# Side-chain replacements in a minibinder against a Haloarcula cupin

The surface covered by this binder consisted mostly of loops, where polar groups and exposed backbone lay beside small nonpolar patches. It belonged to a cupin type-2 domain-containing protein from Haloarcula argentinensis, and the binder was a 65-residue minibinder. All structures and binding effects described here were computed rather than measured.

Target sequence: MSDPLIRRTEDIEYDPVDAADGLEKGVLIGEENGGGNLAIRRFTFAPGGNVPKHTNEIEHEQYVLAGQYTVGIEGDEYDVEAGDSLHIPAGAVHWYRNDGDEPGAFLCAVPTGDDEITLQG

Starting binder sequence: SREEEIARLRAEMERLIEEYKEAVRRNGARNTPEVDRAFDRADAAKRRYYEKAGIKPPPEGFLYQ

Predicted starting complex, target first:
């Protein structure tokens, strides 16, 4: 049984996501802390920001914390806002665009176990 | 041989993925026509490699249609 852990908001370090514009990522619970099966990341998404088309080998479950922005998934576009939940299937082509004047933010939960992780495009 | 073809397809996929990343950087991470074309080429190469190598795609199949 893993040890209990509380991480305080001010202790989370955020880093730019190199492939995107205006996206920063904070690992809340991940490989270095937690149970080893799930990771929860928090993203901040600047006004005017863009995340280009990409795929991930694992599914992503997201919850919108703040703002409004557009998510593209497999050729369809969805406008999302604070309080919305998203499921992005493994292998699905997706992208994000924040055309608004306000920052967005979302949580992203993903599997992290010892399962094989293939190269991402 | 089959093994030589697999290696060639992997190298082509890797090359096109790098071209895609360069296109993204040139375009400020926007989904411009240039980025879209580069993504499509890289994605198609990935599919050819996976199929030839016998690599099972993610549970949802090859990059949803």
């Amino acid at each position: 049984m893993s040890d209990p852990l509380i991480r305080r908001t001010e202790d989370i370090e955020y880093d730019p996501v190199d492939a995107a514009d205006g996206l920063e990522k904070g690992v809340l619970i991940g490989e270095e802390n937690g149970g080893g099966n799930l990771a929860i990341r928090r993203f901040t998404f600047a006004p005017g920001g863009n995340v280009p088309k990409h795929t991930n080998e694992i599914e992503h479950e997201q919850y919108v914390l703040a703002g409004q922005y557009t998510v593209g998934i497999e050729g369809d576009e969805y406008d999302v806002e604070a309080g919305d939940s998203l499921h992005i299937p493994a292998g699905a082509v997706h992208w994000y665009r924040n055309d608004g004047d306000e920052p967005g933010a979302f949580l992203c939960a993903v599997p992290t176990g010892d399962d094989e992780i293939t190269l991402q495009g | 041989s089959r093994e030589e073809e697999i290696a060639r397809l992997r190298a082509e996929m890797e090359r096109l993925i790098e071209e895609y990343k360069e296109a993204v950087r040139r375009n400020g991470a926007r989904n411009t026509p240039e980025v879209d074309r580069a993504f499509d080429r890289a994605d198609a190469a990935k599919r050819r490699y996976y199929e030839k190598a016998g690599i099972k795609p993610p549970p949802e199949g090859f990059l949803y249609q």

At the start, the binder's first helix placed Y20 and V24 against target K53 and P52, respectively. The following loop lay over target A20, D21, N50 and P52, while the second helix and the tail reached target K53, T55, E57 and V93, among others. Each trial was made on, and compared with, the best design so far, called the parent.

Trial 1. For binding to the target, Y64F was predicted to be highly beneficial. The tail tyrosine had made no steady contact, whereas phenylalanine packed on target V17, A19, V51 and H54. Losing the hydroxyl may have let the ring settle on this largely nonpolar patch. The pose also shifted, bringing binder P57 and P59 against target E57, and binder F39 against target H54. This design became the parent.

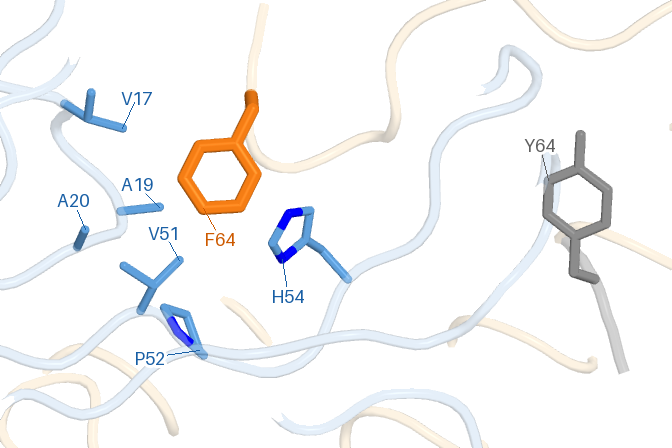
Y64F near target V17, A19, V51 and H54, with the old binder laid onto the new pose, the old side chain gray, the new one orange and target residues blue. Only one of the repeated predictions is pictured each time, with dashes for its possible hydrogen bonds; only those that persist from model to model count as bonds in the text.

Trial 2. Predicted binding to the target, given F39L, dropped sharply. From the second helix, F39 had packed on target K53, H54 and V93; with leucine, the binder could not be placed reliably. A broad aromatic face probably spanned these residues as a smaller, branched side chain could not.

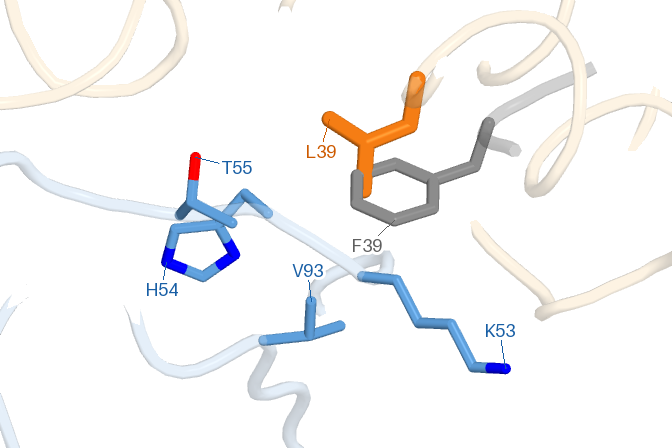
F39L beside target K53, H54, T55 and V93.

Trial 3. Computed binding affinity following E60D turned out essentially unchanged. The tail glutamate had only grazed target K25, R41 and N56, and the shorter aspartate made a backbone hydrogen bond to target N56. That bond brought no evident advantage, and E60 stayed.

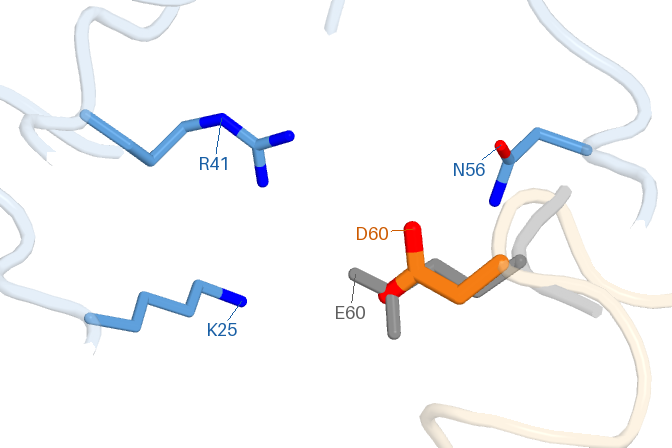
E60D with target K25, R41 and N56.

Trial 4. For binding to the target, D36S was predicted to be beneficial. In the second helix, a salt bridge to target K53 gave way to a hydrogen bond from serine. Binder R30 gained a hydrogen bond to target N50 and packed on target R97 despite their like charges, while binder N31 lost its contacts with target P52 and the K53 backbone. A small neutral group may have satisfied the lysine at less cost in displaced water. S36 was carried forward.

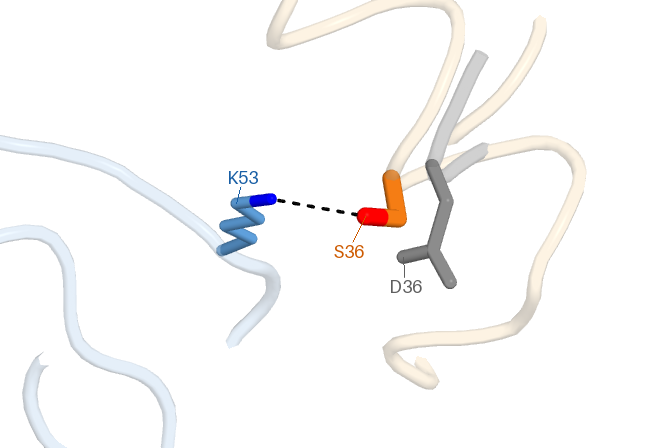
D36S next to target K53.

Trial 5. Modelled binding, given G28K + G61A, rose. Both loop glycines had been at the fringe of the interface. Now K28 made a backbone hydrogen bond to target N50, and A61 made one to target N56. Binder E60 also formed a salt bridge with target R41, hydrogen-bonded to target H60 and packed on target I58. Replacing glycine restricts a backbone and may have steadied these loops, although neither replacement could be credited separately. Both entered the parent.

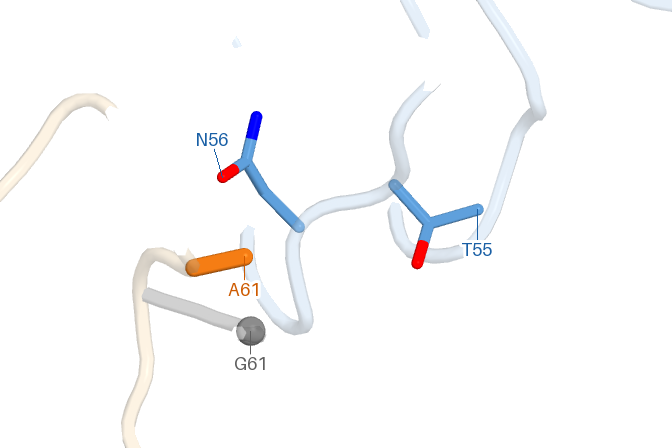
G61A with target T55 and N56.

Trial 6. Predicted affinity following I17E turned out about the same. Neither residue at this position in the first helix made steady contact with the target, which probably explained why so different a side chain was tolerated. The parent was retained.

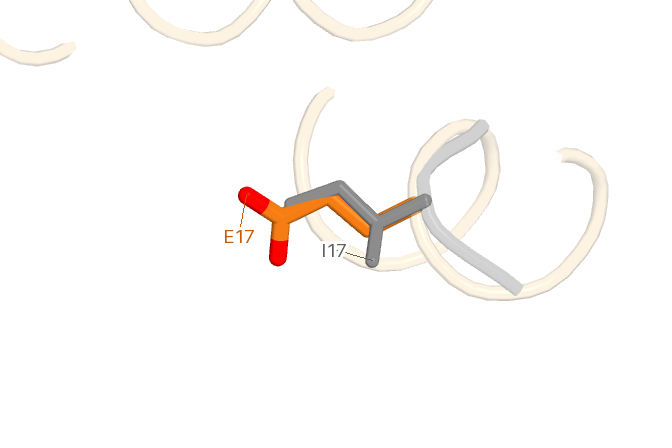
I17E, with no target residue close enough to be drawn.

Trial 7. For binding, E60R + F64L was computed to be harmful. E60 had engaged target R41, I58 and H60, but arginine merely brushed target A90. Position 64 had no steady contact either in this parent or as leucine. The pose shifted, and binder K46, P57 and P59 lost contacts with target E57. Placing a positive charge near target R41 was a plausible cause, but the leucine could have contributed. The pair was discarded.

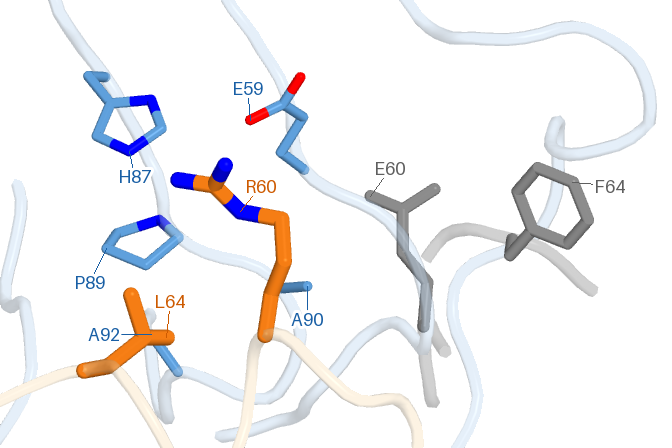
E60R + F64L near target E59, H87, P89, A90 and A92, with the old binder laid onto the new pose.

Trial 8. Predicted binding, given I55V, dropped. Neither side chain at this loop position touched the target steadily, yet binder E60 lost its hold on target R41, I58 and H60. The extra carbon of isoleucine may have helped position the tail from within the binder, and I55 was kept.

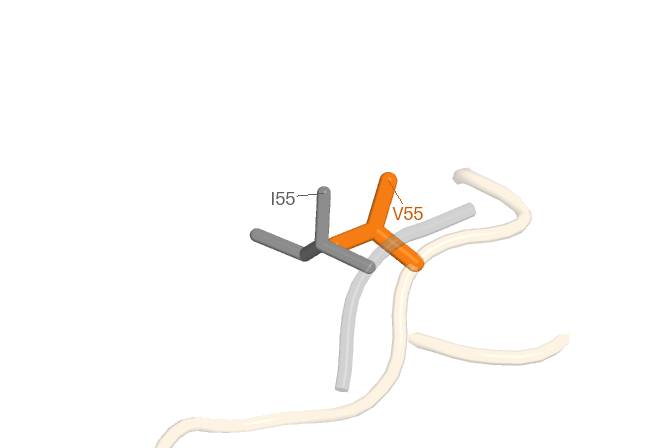
I55V, with no target residue near enough to appear.

Trial 9. Computed affinity following E18R turned out unchanged. This charge reversal in the first helix involved no steady target contact before or after, so the charge there appeared to matter little. The replacement was not adopted.

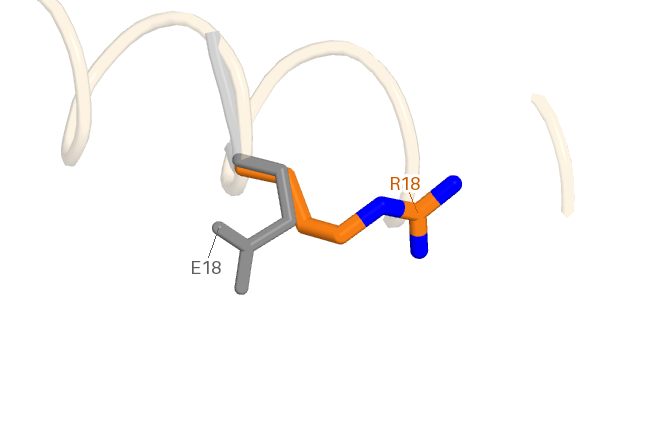
E18R, with no target residue within drawing range.

Trial 10. For binding to the target, A29V was predicted to be severely harmful. The loop alanine had nestled against target A20, D21 and N50, and the valine variant yielded no dependable pose. The space probably fitted a methyl group but not a branched side chain. A29 remained.

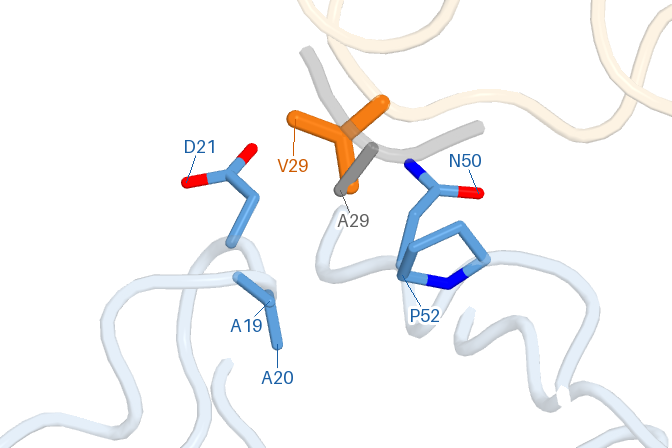
A29V among target A19, A20, D21, N50 and P52.

Trial 11. Modelled binding, given Y20F + F62N, fell steeply. Y20 had hydrogen-bonded from the first helix to the backbone of target K53; phenylalanine, lacking the hydroxyl, only skimmed target P52 and K53. In the tail, N62 packed on target N56 and E57, where F62 had made no steady contact. However, binder P59 let go of target E57 and I58, and binder E60 lost its salt bridge to target R41. Either replacement could have been responsible, and neither was kept.

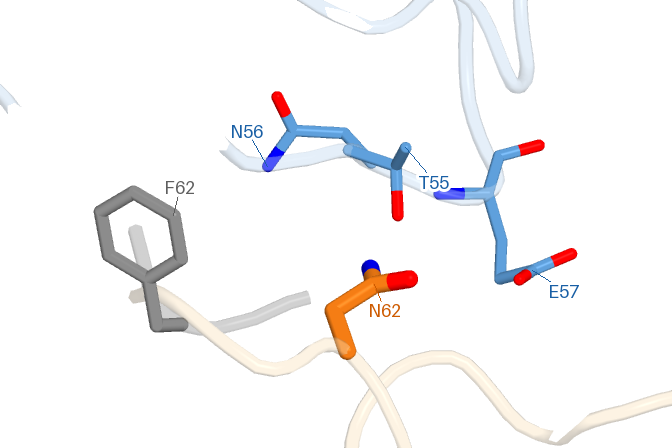
F62N near target T55, N56 and E57, with the old binder laid onto the new pose.

Trial 12. Predicted affinity following E51K turned out about level with the parent's. This position in the second helix made no steady target contact with either charge, consistent with the lack of effect. E51 stayed.

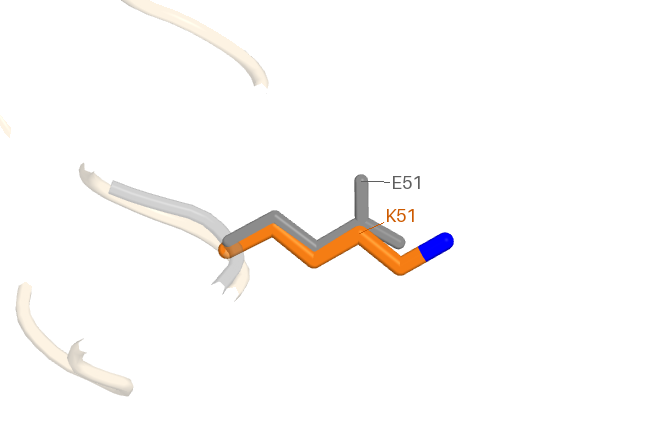
E51K, with no target residue close enough to be shown.

Trial 13. For binding, V24L was computed to be very harmful. Both residues packed on target P52 from the first helix, but with leucine, binder R30 lost its hydrogen bond to target N50. The longer side chain may have displaced the adjoining loop, although the contacts did not fully explain so large a loss. Valine was retained.

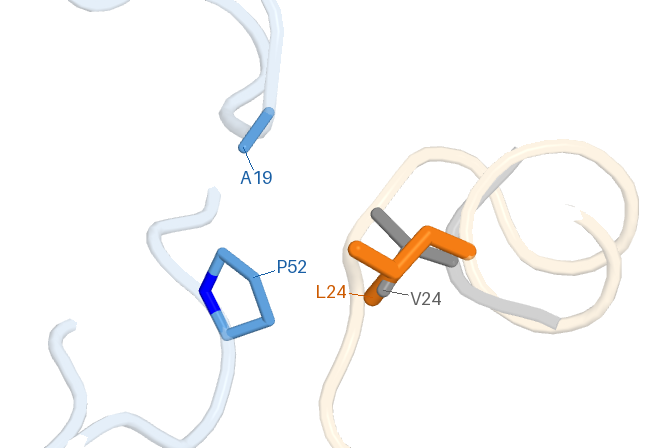
V24L with target A19 and P52.

Trial 14. Predicted binding, given F62N alone, dropped. Asparagine packed on target N56, but binder P59 again lost its contacts with target E57 and I58, and binder E60 its salt bridge to target R41. F62 therefore seemed to support the tail's shape without steadily touching the target, and it was kept. The larger fall in trial 11 suggested that removing the Y20 hydroxyl had carried a further cost.

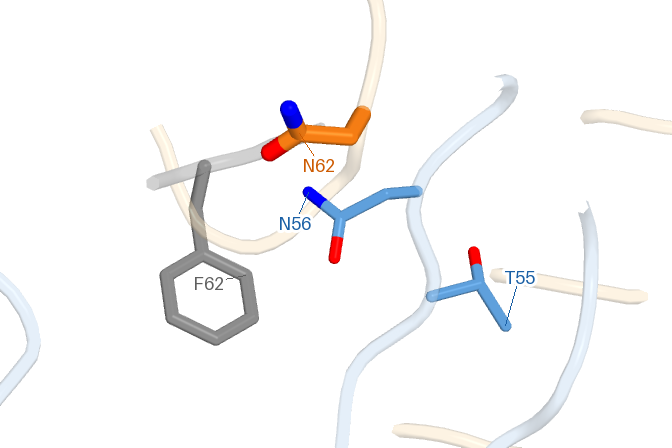
F62N beside target T55 and N56, with the old binder laid onto the new pose.

Trial 15. Modelled affinity following K28E + F64Y turned out lower. E28 lacked the backbone hydrogen bond to target N50 and lay only loosely against that residue and target D21, whose negative charge may have repelled it. Binder R30 also lost its hydrogen bond to target N50 and its packing on target R97. Y64 gained packing on target V17 and H54 and hydrogen-bonded to the latter, but the pair as a whole still lost ground and was set aside.

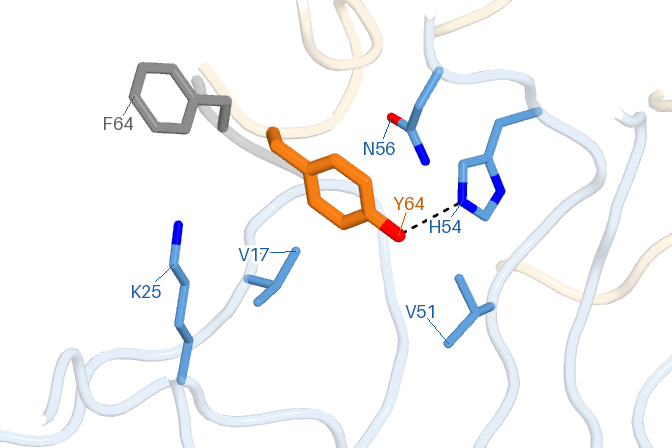
F64Y with target V17, K25, V51, H54 and N56.

Trial 16. For binding to the target, K28Q was predicted to be inconsequential. Glutamine preserved the backbone hydrogen bond to target N50, suggesting that this loop position did not need a positive charge. With nothing gained, K28 stayed.

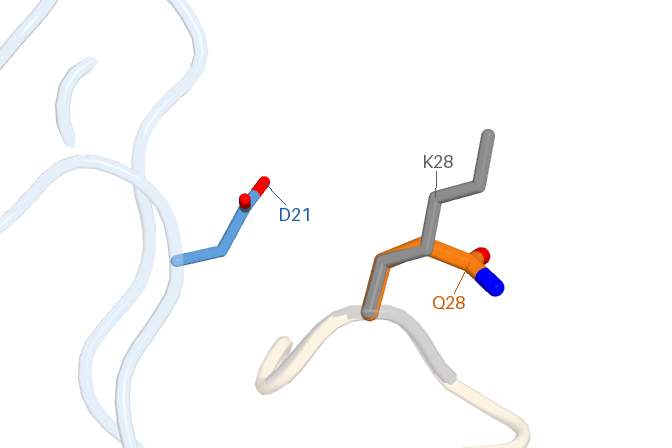
K28Q near target D21.

Trial 17. Computed binding, given S36D, dropped. Aspartate restored the salt bridge to target K53, and binder N31 recovered its earlier contacts. However, binder D40 lost its own salt bridge to that lysine, and binder F39 moved from target T55 toward V93. Aspartates one helical turn apart may have competed for the same partner. The result agreed with trial 4, and serine was retained.

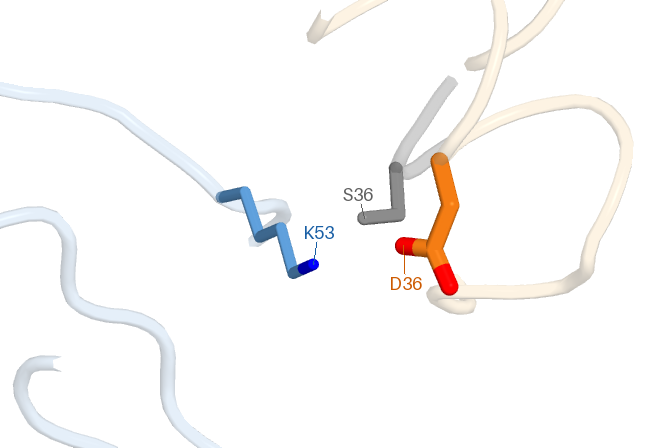
S36D next to target K53.

Trial 18. Predicted affinity following D43Y + P59M turned out lower. Position 43, in the second helix, only grazed target T55 with either residue. P59 had packed on target I58 and made a backbone-to-backbone hydrogen bond with target E57, whereas methionine packed on target I117 and Q120 instead. Binder P57 and E60 also lost contacts. Proline's rigidity may have held the tail in register, though its role was not isolated. Neither replacement was adopted.

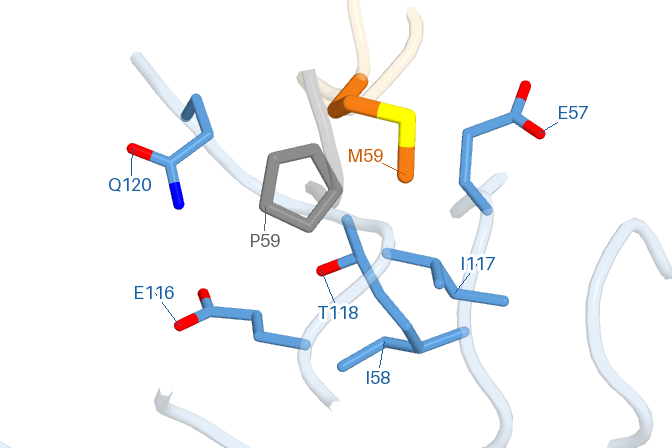
P59M with target E57, I58, I117 and Q120.

The best design overall was that of trial 5, which carried G28K + D36S + G61A + Y64F. Its interface was modelled with confidence, and its predicted binding was far better than that of the starting design.

Final binder sequence: SREEEIARLRAEMERLIEEYKEAVRRNKARNTPEVSRAFDRADAAKRRYYEKAGIKPPPEAFLFQ

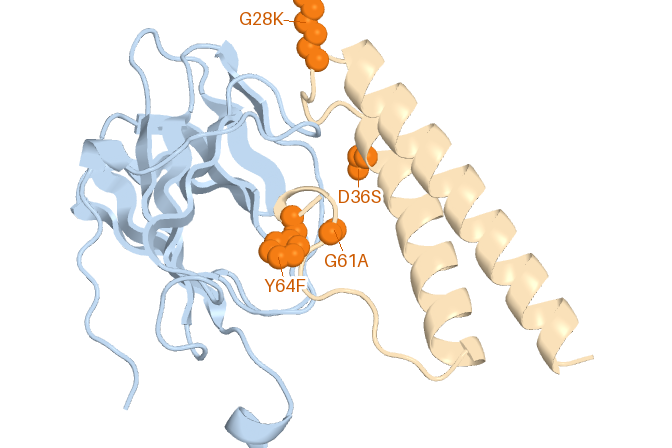
The whole final complex, with the target pale blue, the binder pale orange and side chains that differ from the start as orange spheres.

For this target, the predictions favored a close fit along the stretch from N50 to I58. Near target N50 and P52, the binder did best with small nonpolar residues, V24 and A29, and enlarging either was very costly. Lysine or glutamine served at binder position 28, while glutamate was suspect. Around target K53, the preferred set was the hydroxyl of binder Y20, the aromatic ring of F39, and a neutral S36 beside the acidic D40, without a second aspartate.

In the tail, the predictions favored binder P59 and A61 against target N56 to I58, and an acidic E60 facing target R41 and H60. Binder I55 and F62 were worth keeping despite their lack of steady contact, as was F64, whose early packing did not persist. Binder positions 17, 18 and 51 tolerated changes of charge. Chiefly to be avoided were replacements that loosened the tail, even when the new side chain made contacts of its own.